# Sequential edits to a nanobody against a heavy-metal-associated domain protein from *Rhizobacter*

The target was a heavy-metal-associated domain-containing protein from *Rhizobacter* sp., possibly a single domain of it. The binder was a nanobody of 126 residues, numbered sequentially.

Target sequence: MITFKVRDMFSSRSAGTIVKSVKALDSGARVRVNMETHSVEIEPSWARPDALREAIGKAGFTPGLAKVSPPKPPFASDVDLSLP

Starting binder sequence: QVQLVESGGGLVQAGDSLRLSCAASGRTDSIAIVAWFRQAPGKEREFVAAIDSILESTYYADSVRGRFTISKDNAKNTVNLRMNSLKSEDTAIYYCAATSIFRWDVEPRDDLYAYWGQGTQVTVSS

Computed backbone of the complex, before any changes:
């Protein structure tokens, strides 16, 4: 799990641009955004932290230093969270 | 803080259409996903539909797909649920819910939503 603080991510449109830029780099990446904390959490399929940071930067935002952490478990265990 | 207020519920006949609205106020710029849930008497609350503000995608439960349409009105800060071809099985209290957390999959689980409205009753008579 790779986490960036993106303090200039002020809107859902900004978050959408970041998510699209990360997915364009690593289409297998899973992205979580917290709009209250301005955090972008990424589970890459192959992209390294530097490449992810560069993609966010090229999208026009100022990502903080990459924080590498263990993958977070899904809320309420490993239950499948797919839409019905 | 986000406050949600549902409106548009009522009594209708089977086959009719109805439009629910969810008005959001407060820190609405932090809302990532708005969803509708419903609960019929004696049943568990179930997911109906959701719309995300990040990718502008819509999601539907199988039981309503093709009959219900969720949409967002950014000018009014409202999320609307147009319900067509209503059935008696659609009778429930409908709740608007919101979260500030976007995930790669939209979550049908109610425990992932931090903000809830008080609900609006929809009753479909045969």
């Amino acid at each position: 799990m790779i986490t960036f603080k993106v303090r200039d991510m002020f809107s859902s449109r900004s978050a959408g641009t970041i998510v699209k830029s990360v997915k364009a780099l690593d289409s297998g990446a899973r992205v979580r955004v917290n709009m209250e904390t301005h955090s972008v959490e990424i589970e890459p399929s192959w992209a390294r932290p530097d490449a992810l940071r560069e993609a966010i930067g090229k999208a026009g935002f100022t990502p903080g230093l990459a924080k590498v952490s263990p993958p977070k478990p899904p809320f309420a265990s490993d239950v499948d969270l797919s839409l019905p | 803080q986000v406050q949600l207020v549902e409106s548009g519920g009522g009594l209708v006949q089977a086959g009719d259409s109805l439009r629910l609205s969810c008005a959001a106020s407060g820190r609405t710029d932090s809302i990532a996903i708005v969803a509708w849930f419903r609960q019929a008497p004696g049943k568990e609350r179930e997911f109906v539909a959701a719309i995300d503000s990040i990718l502008e995608s819509t999601y539907y439960a199988d039981s309503v797909r093709g009959r219900f349409t969720i949409s967002k009105d950014n000018a009014k800060n409202t999320v609307n649920l147009r319900m067509n071809s209503l059935k008696s099985e659609d009778t429930a209290i409908y709740y608007c819910a919101a979260t500030s957390i976007f995930r790669w999959d939209v979550e049908p689980r109610d425990d992932l939503y931090a903000y809830w409205g008080q609900g609006t009753q929809v009753t479909v008579s045969s």

## Site and starting interface

The target site combined a helix (S12, A15, G16, V19, K20), neighboring strands (R30 to N34, and H38) and loops that included M35, E36 and the stretch from P74 to P84. It mixed greasy patches with charge: basic at R30 and R32, acidic at E36, D78 and D80.

In the starting model, binder I54 and L55 (CDR2) lay against the helix. CDR3 ran along the strands, with S100, F102 and W104 pairing through their backbones with the target's M35, V33 and V31. Binder R103 sat close to the target's R32, a like charge.

Every structure, contact, gain, loss and neutral result below is a computational estimate, not a measurement. Each step was compared with the reference, the best design so far.

## Step 1: I54N and S100D

Binder I54 packed against the target's S12, A15, V19 and M35. S100, in CDR3, paired with M35 through its backbone and lay against E36. With I54N and S100D made, the binder was predicted to bind the target far worse, and the reference stayed as it was. Neither new residue could be placed reliably, so no new contacts can be described. Polar asparagine probably suited the greasy helix patch poorly, though the two edits were not separated.

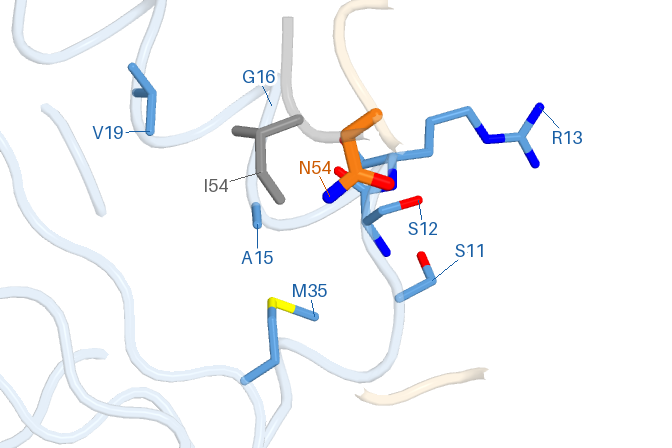
Close-up of I54N laid onto the earlier design's pose, with the old side chain in gray, the new one in orange, and target residues including S12, A15, V19 and M35 in blue. Each close-up shows one of several predicted models, with close polar atoms joined by dashes; the discussion ignores those that don't recur across predictions.

## Step 2: D29W and E107I

D29 (CDR1) only grazed the target's F10 and M35, and E107 (CDR3) had no lasting contact. With D29W and E107I applied, binding was expected to go up, and both edits were carried into the reference. W29 still touched the target lightly, now also near H38. I107 paired with V79 through its backbone and packed against L81, and nearby binder Y59 also reached L81. A greasy side chain plausibly suited L81 better than a charged one, but the pair's gain cannot be assigned to either edit.

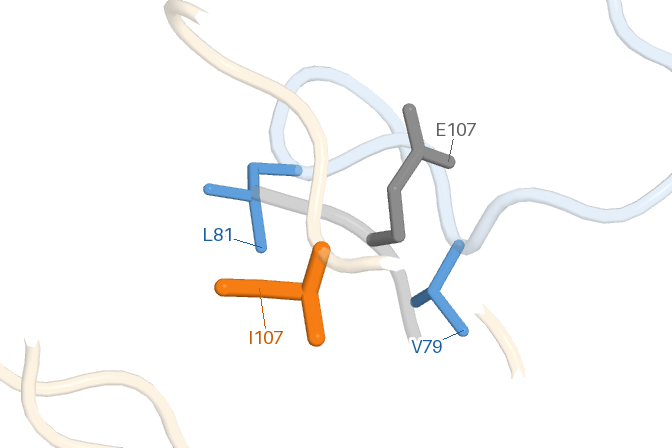
Close-up of E107I with the target's V79 and L81.

## Step 3: A32V and I54V

A32 (CDR1) lightly touched the target's M35, while I54 now packed against S12 and A15. The binder with A32V and I54V was predicted to underperform the reference, which was kept. V32 packed against S12 and M35, and V54 against A15 and V19. The whole pose moved, however, and binder Y59, F102 and R103 lost contacts with L81, V19 and D78. The added bulk at position 32 may have forced the shift, but the edits were tested only together.

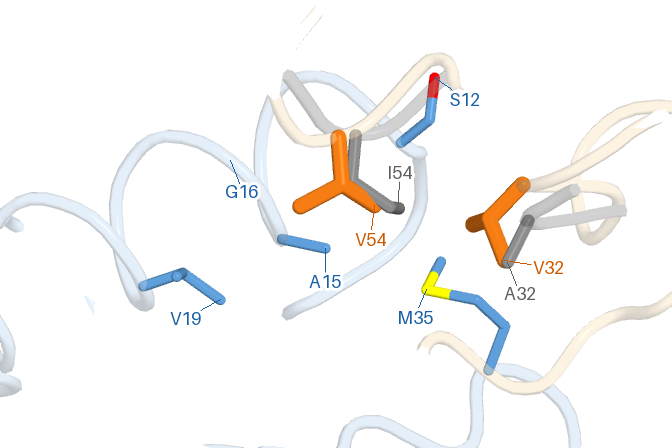
Close-up of I54V and A32V with the target's S12, A15, G16, V19 and M35.

## Step 4: Y59L

Y59, in CDR2, packed against the target's L81. Predicted engagement of the target by the Y59L variant waned, and the reference was retained. L59 made only slight contact with L83, and CDR3 loosened too: binder I107 lost its backbone pairing with V79. Leucine lacks tyrosine's broad aromatic ring, which may explain the weaker hold on this loop.

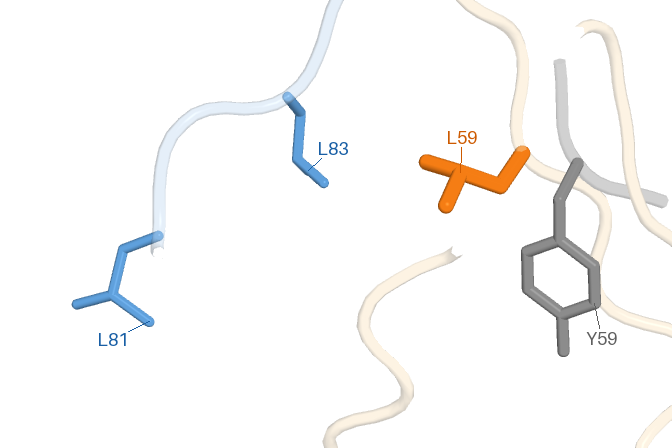
Close-up of Y59L with the target's L81 and L83.

## Step 5: L55T and V106E

L55 (CDR2) packed against the target's K20, and V106 (CDR3) against D78. With L55T and V106E made, the binder was predicted to bind the target far worse, so neither was kept. Both new residues lacked lasting contacts, and binder R103 lost its salt bridge to D78. Glutamate beside acidic D78 was probably unfavorable, although the loss of leucine could have contributed as much.

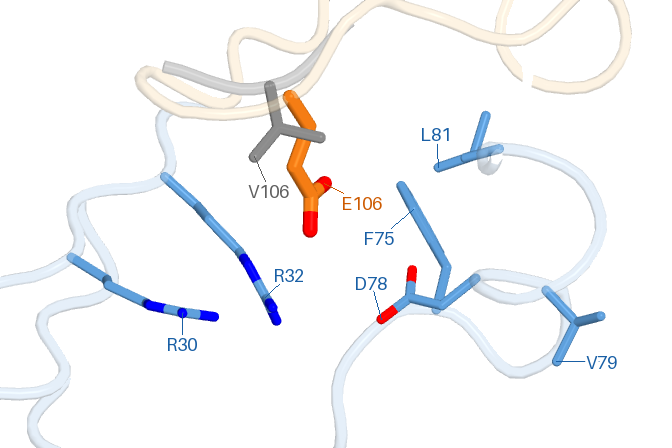
Close-up of V106E with target residues including R30, R32, D78 and L81.

## Step 6: I101K and R109M

I101 (CDR3) touched the target's V33 and N34 lightly. R109, also in CDR3, packed against S77 and hydrogen-bonded to its backbone. With I101K and R109M applied, binding was expected to go down sharply, and the reference did not change. K101 kept the same light contacts, while M109 had no lasting ones, and the pose shifted. Methionine cannot replace arginine's polar contact, a likely part of the loss, but the share due to lysine is unknown.

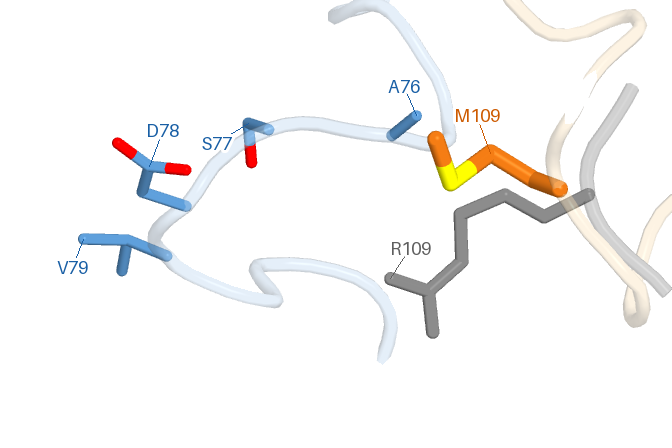
Close-up of R109M with the target's A76, S77, D78 and V79.

## Step 7: I101M

The same I101 was replaced alone, from the same light contacts with the target's V33 and N34. The binder with I101M was predicted to underperform the reference, which remained in place. M101 touched the same two residues, so its own contacts do not explain the result. The losses appeared elsewhere: binder Y59, F102 and R103 let go of L81, V19 and D78.

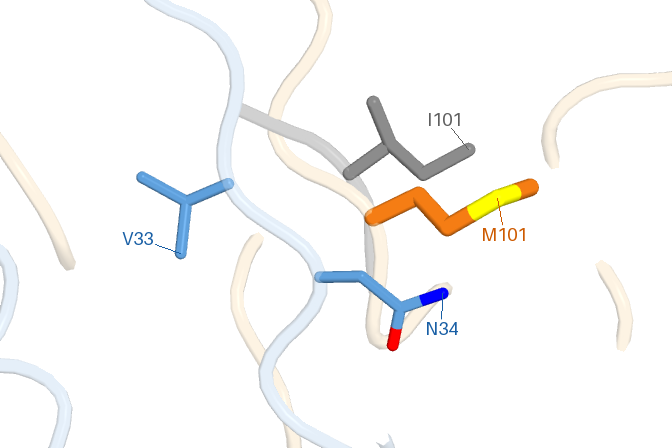
Close-up of I101M with the target's V33 and N34.

## Step 8: I101M and R109N

I101M was combined with a change at R109, the residue bound to the target's S77. Predicted engagement of the target by the I101M and R109N variant waned, and the reference was kept. The side chain of N109 hydrogen-bonded to the backbone of A76 instead, and binder V106 and P108 gained packing on F75 and L81. Because I101M alone had already scored as a loss, the effect of asparagine cannot be judged from this pair.

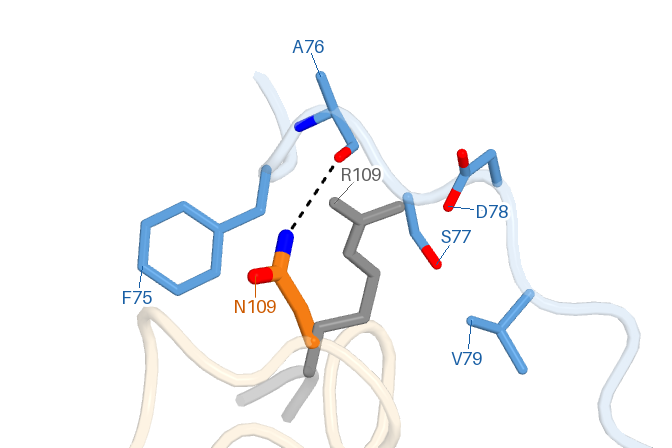
Close-up of R109N with target residues including F75, A76 and S77.

## Step 9: S30G and R109S

S30 (CDR1) lightly touched the target's M35 and E36, and R109 held S77. With S30G and R109S made, the binder was predicted to bind the target worse, and neither edit was carried forward. G30 touched only M35, while S109 still packed against S77 and hydrogen-bonded to it. With so much contact preserved, the model offers no clear explanation. The loss of arginine's length and charge is one possibility.

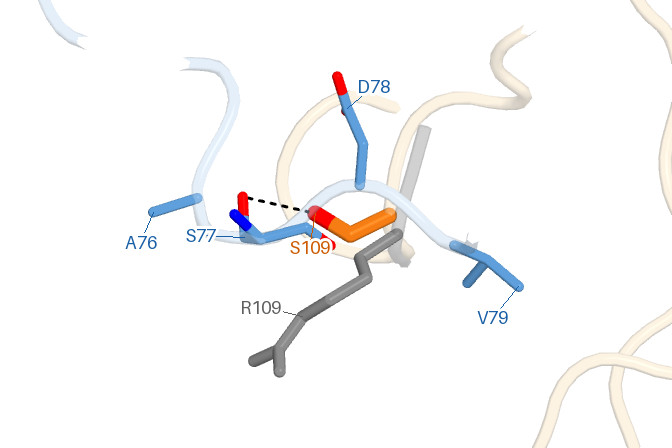
Close-up of R109S with the target's A76, S77, D78 and V79.

## Step 10: S30A and I54V

S30 again started from light contacts with M35 and E36, and I54 from packing against the target's S12 and A15. With S30A and I54V applied, binding was expected to stay flat, and the reference was unchanged. A30 kept both light contacts, and V54 kept A15 but not S12. Valine is also a branched, greasy residue, which probably explains the tolerance. This result makes I54V a less likely sole cause of the loss in step 3.

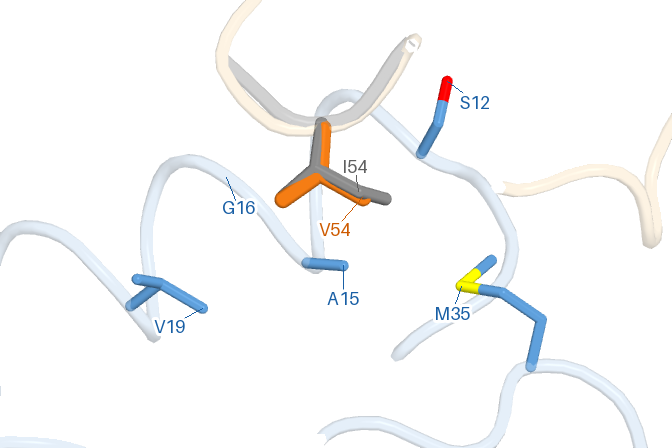
Close-up of I54V with the target's S12, A15, G16, V19 and M35.

## Step 11: R103D and V106G

R103 (CDR3) packed against the target's R32 and F75, close to R32's like charge, but also formed a salt bridge with D78. V106 packed against D78. The binder with R103D and V106G was predicted to outbind the reference, and it became the new reference. D103 still packed against R32 and F75, while G106 lightly touched A76 and L81. Placing a negative charge beside basic R32 probably helped, though the contribution of glycine was not isolated.

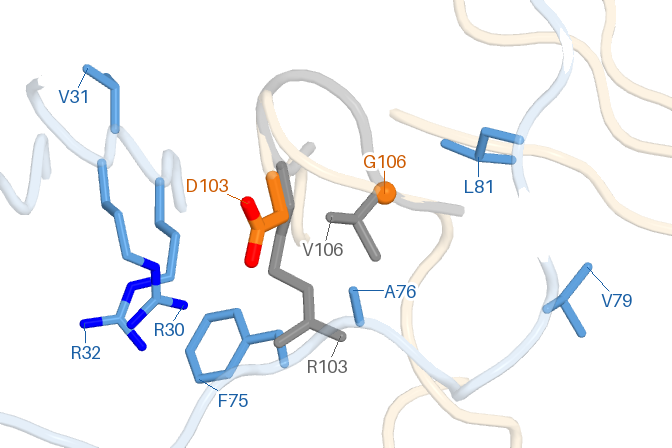
Close-up of R103D and V106G with target residues including R30, R32, F75, A76 and L81.

## Step 12: W104T

W104 (CDR3) packed against the target's V19 and K23 and paired with V31 through its backbone. Predicted engagement of the target by the W104T variant intensified, and the edit was carried forward. T104 kept the backbone pairing, packed against V31, and added a side-chain hydrogen bond to V31's backbone. Nearby, binder L55 regained V19 and D103 packed against R30. A small side chain with a hydroxyl group probably suited this strand better than a bulky indole.

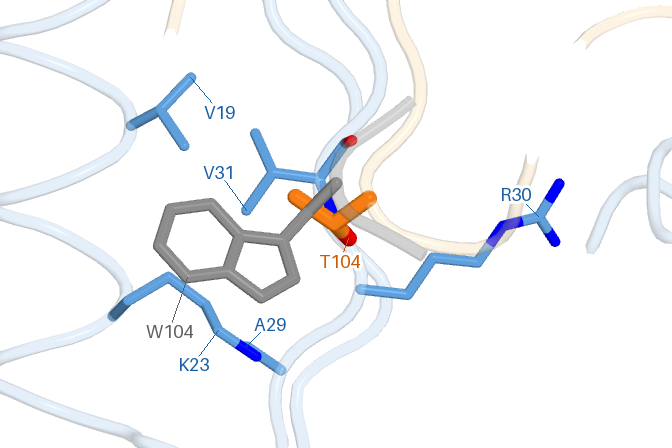
Close-up of W104T with the target's V19, K23, A29, R30 and V31.

## Step 13: R27Y

R27, in CDR1, had no lasting contact with the target. With R27Y made, the binder was predicted to bind the target about equally well, and the reference was kept. Y27 made no lasting contact either. Binder W29 gained packing on H38 while Y59 lost L81. The neutral result fits a position that takes little direct part in the interface.

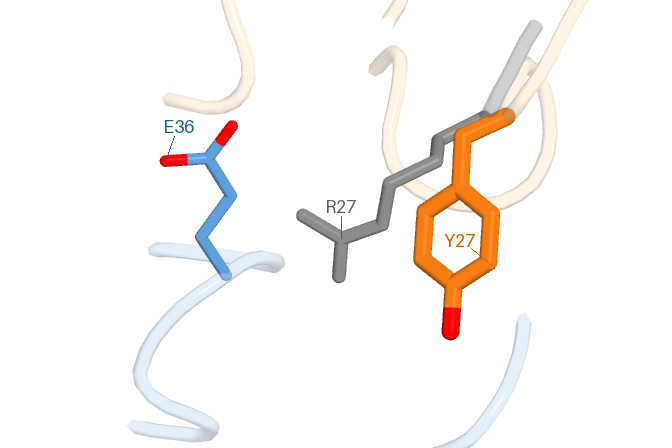
Close-up of R27Y with the target's E36.

## Step 14: I101L and D103E

I101 now packed against the target's R32 and F75. D103 packed against R30, R32 and F75 and formed salt bridges with both arginines. With I101L and D103E applied, binding was expected to stay about flat, and the pair was not adopted. L101 packed against N34 and F75. E103 kept both salt bridges and gained contact with P74. Both edits preserved the character of the original side chain, greasy or acidic, which probably explains the small effect.

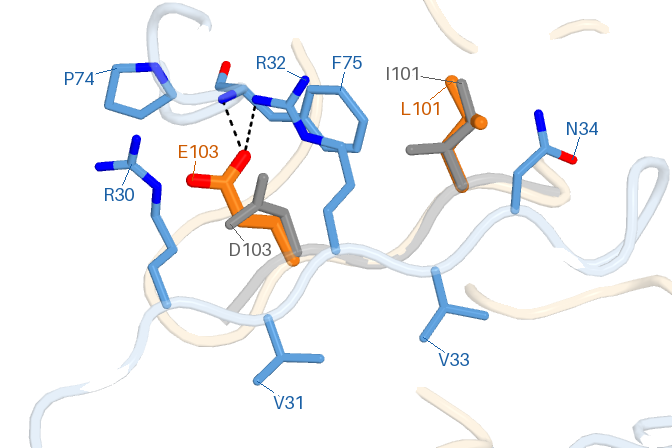
Close-up of D103E and I101L with target residues including R30, R32, N34, P74 and F75.

## Step 15: I54Y and F102L

I54 packed against the target's S12, A15 and V19. F102 (CDR3) packed against V19 and paired with V33 through its backbone. The binder with I54Y and F102L was predicted to underperform the reference by a wide margin, and the reference stood. Y54 packed only against G16, and L102 kept the backbone pairing but lost V19. Tyrosine was probably too large for isoleucine's place on the helix, though F102L may share the blame.

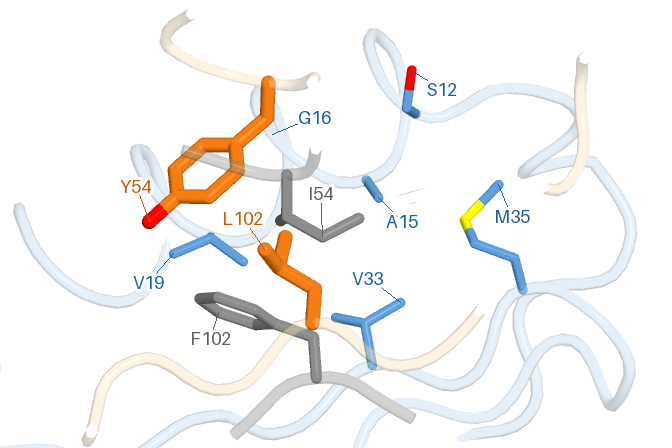
Close-up of I54Y and F102L with target residues including S12, A15, G16, V19 and V33.

## Step 16: I101Y

I101 was again replaced alone, starting from packing on the target's R32 and F75. Predicted engagement of the target by the I101Y variant persisted almost unchanged, and the reference was kept. Y101 packed against N34 and F75. Binder F102 gained V33, while D103 lost its salt bridge to R32. An aromatic ring can also pack against F75, which may have offset that loss.

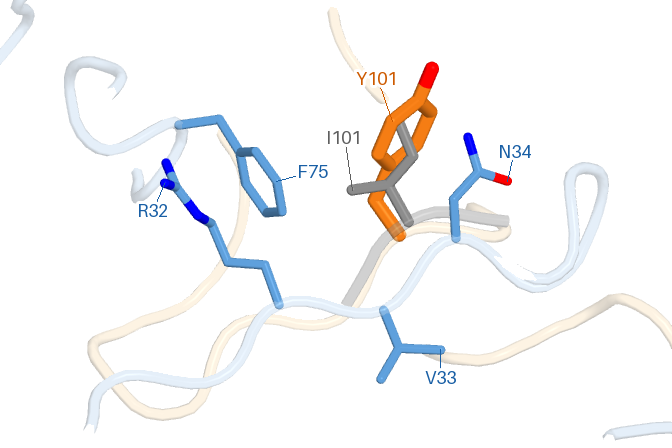
Close-up of I101Y with the target's R32, V33, N34 and F75.

## Final design

The best design was the one reached at step 12, carrying D29W, E107I, R103D, V106G and W104T. It was predicted to bind far better than the starting binder.

Final binder sequence: QVQLVESGGGLVQAGDSLRLSCAASGRTWSIAIVAWFRQAPGKEREFVAAIDSILESTYYADSVRGRFTISKDNAKNTVNLRMNSLKSEDTAIYYCAATSIFDTDGIPRDDLYAYWGQGTQVTVSS

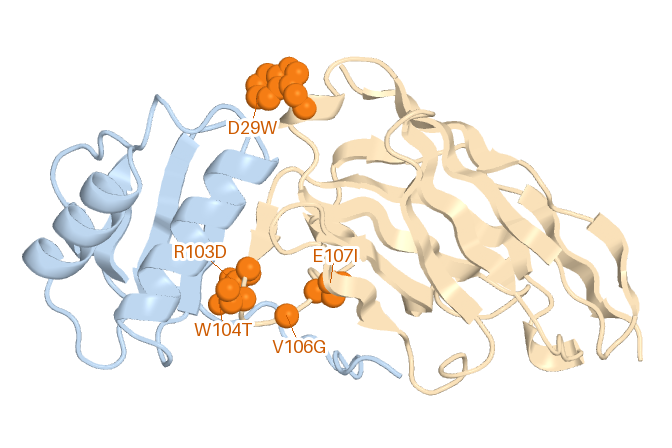
The whole final complex, with the target in pale blue, the binder in pale orange, and the side chains that differ from the start as orange spheres.

## What this target wants from a binder

The predictions favored a greasy CDR2 against the target's helix. Position 54 called for a compact aliphatic residue: isoleucine served, valine was tolerated in one pair, and the pairs with asparagine or tyrosine fell far behind. Leucine at 55 packed against V19 and K20, and its only replacement, threonine, fell sharply alongside V106E. Tyrosine at 59 was favored over leucine near L81.

In CDR3, the predictions favored an acidic residue at 103, facing R30 and R32, and a small hydroxyl-bearing residue at 104, beside V31. A greasy residue at 107 suited L81, although its gain came together with D29W. Position 101 accepted isoleucine, leucine or tyrosine in the later background, while methionine lost ground in an earlier one. Phenylalanine at 102 packed against V19, and leucine there was tested only beside I54Y. Arginine at 109 was best left alone, since every pair that replaced it lost ground, though none isolated its role.

The changes to avoid were polar or oversized residues against the helix, and added negative charge near D78.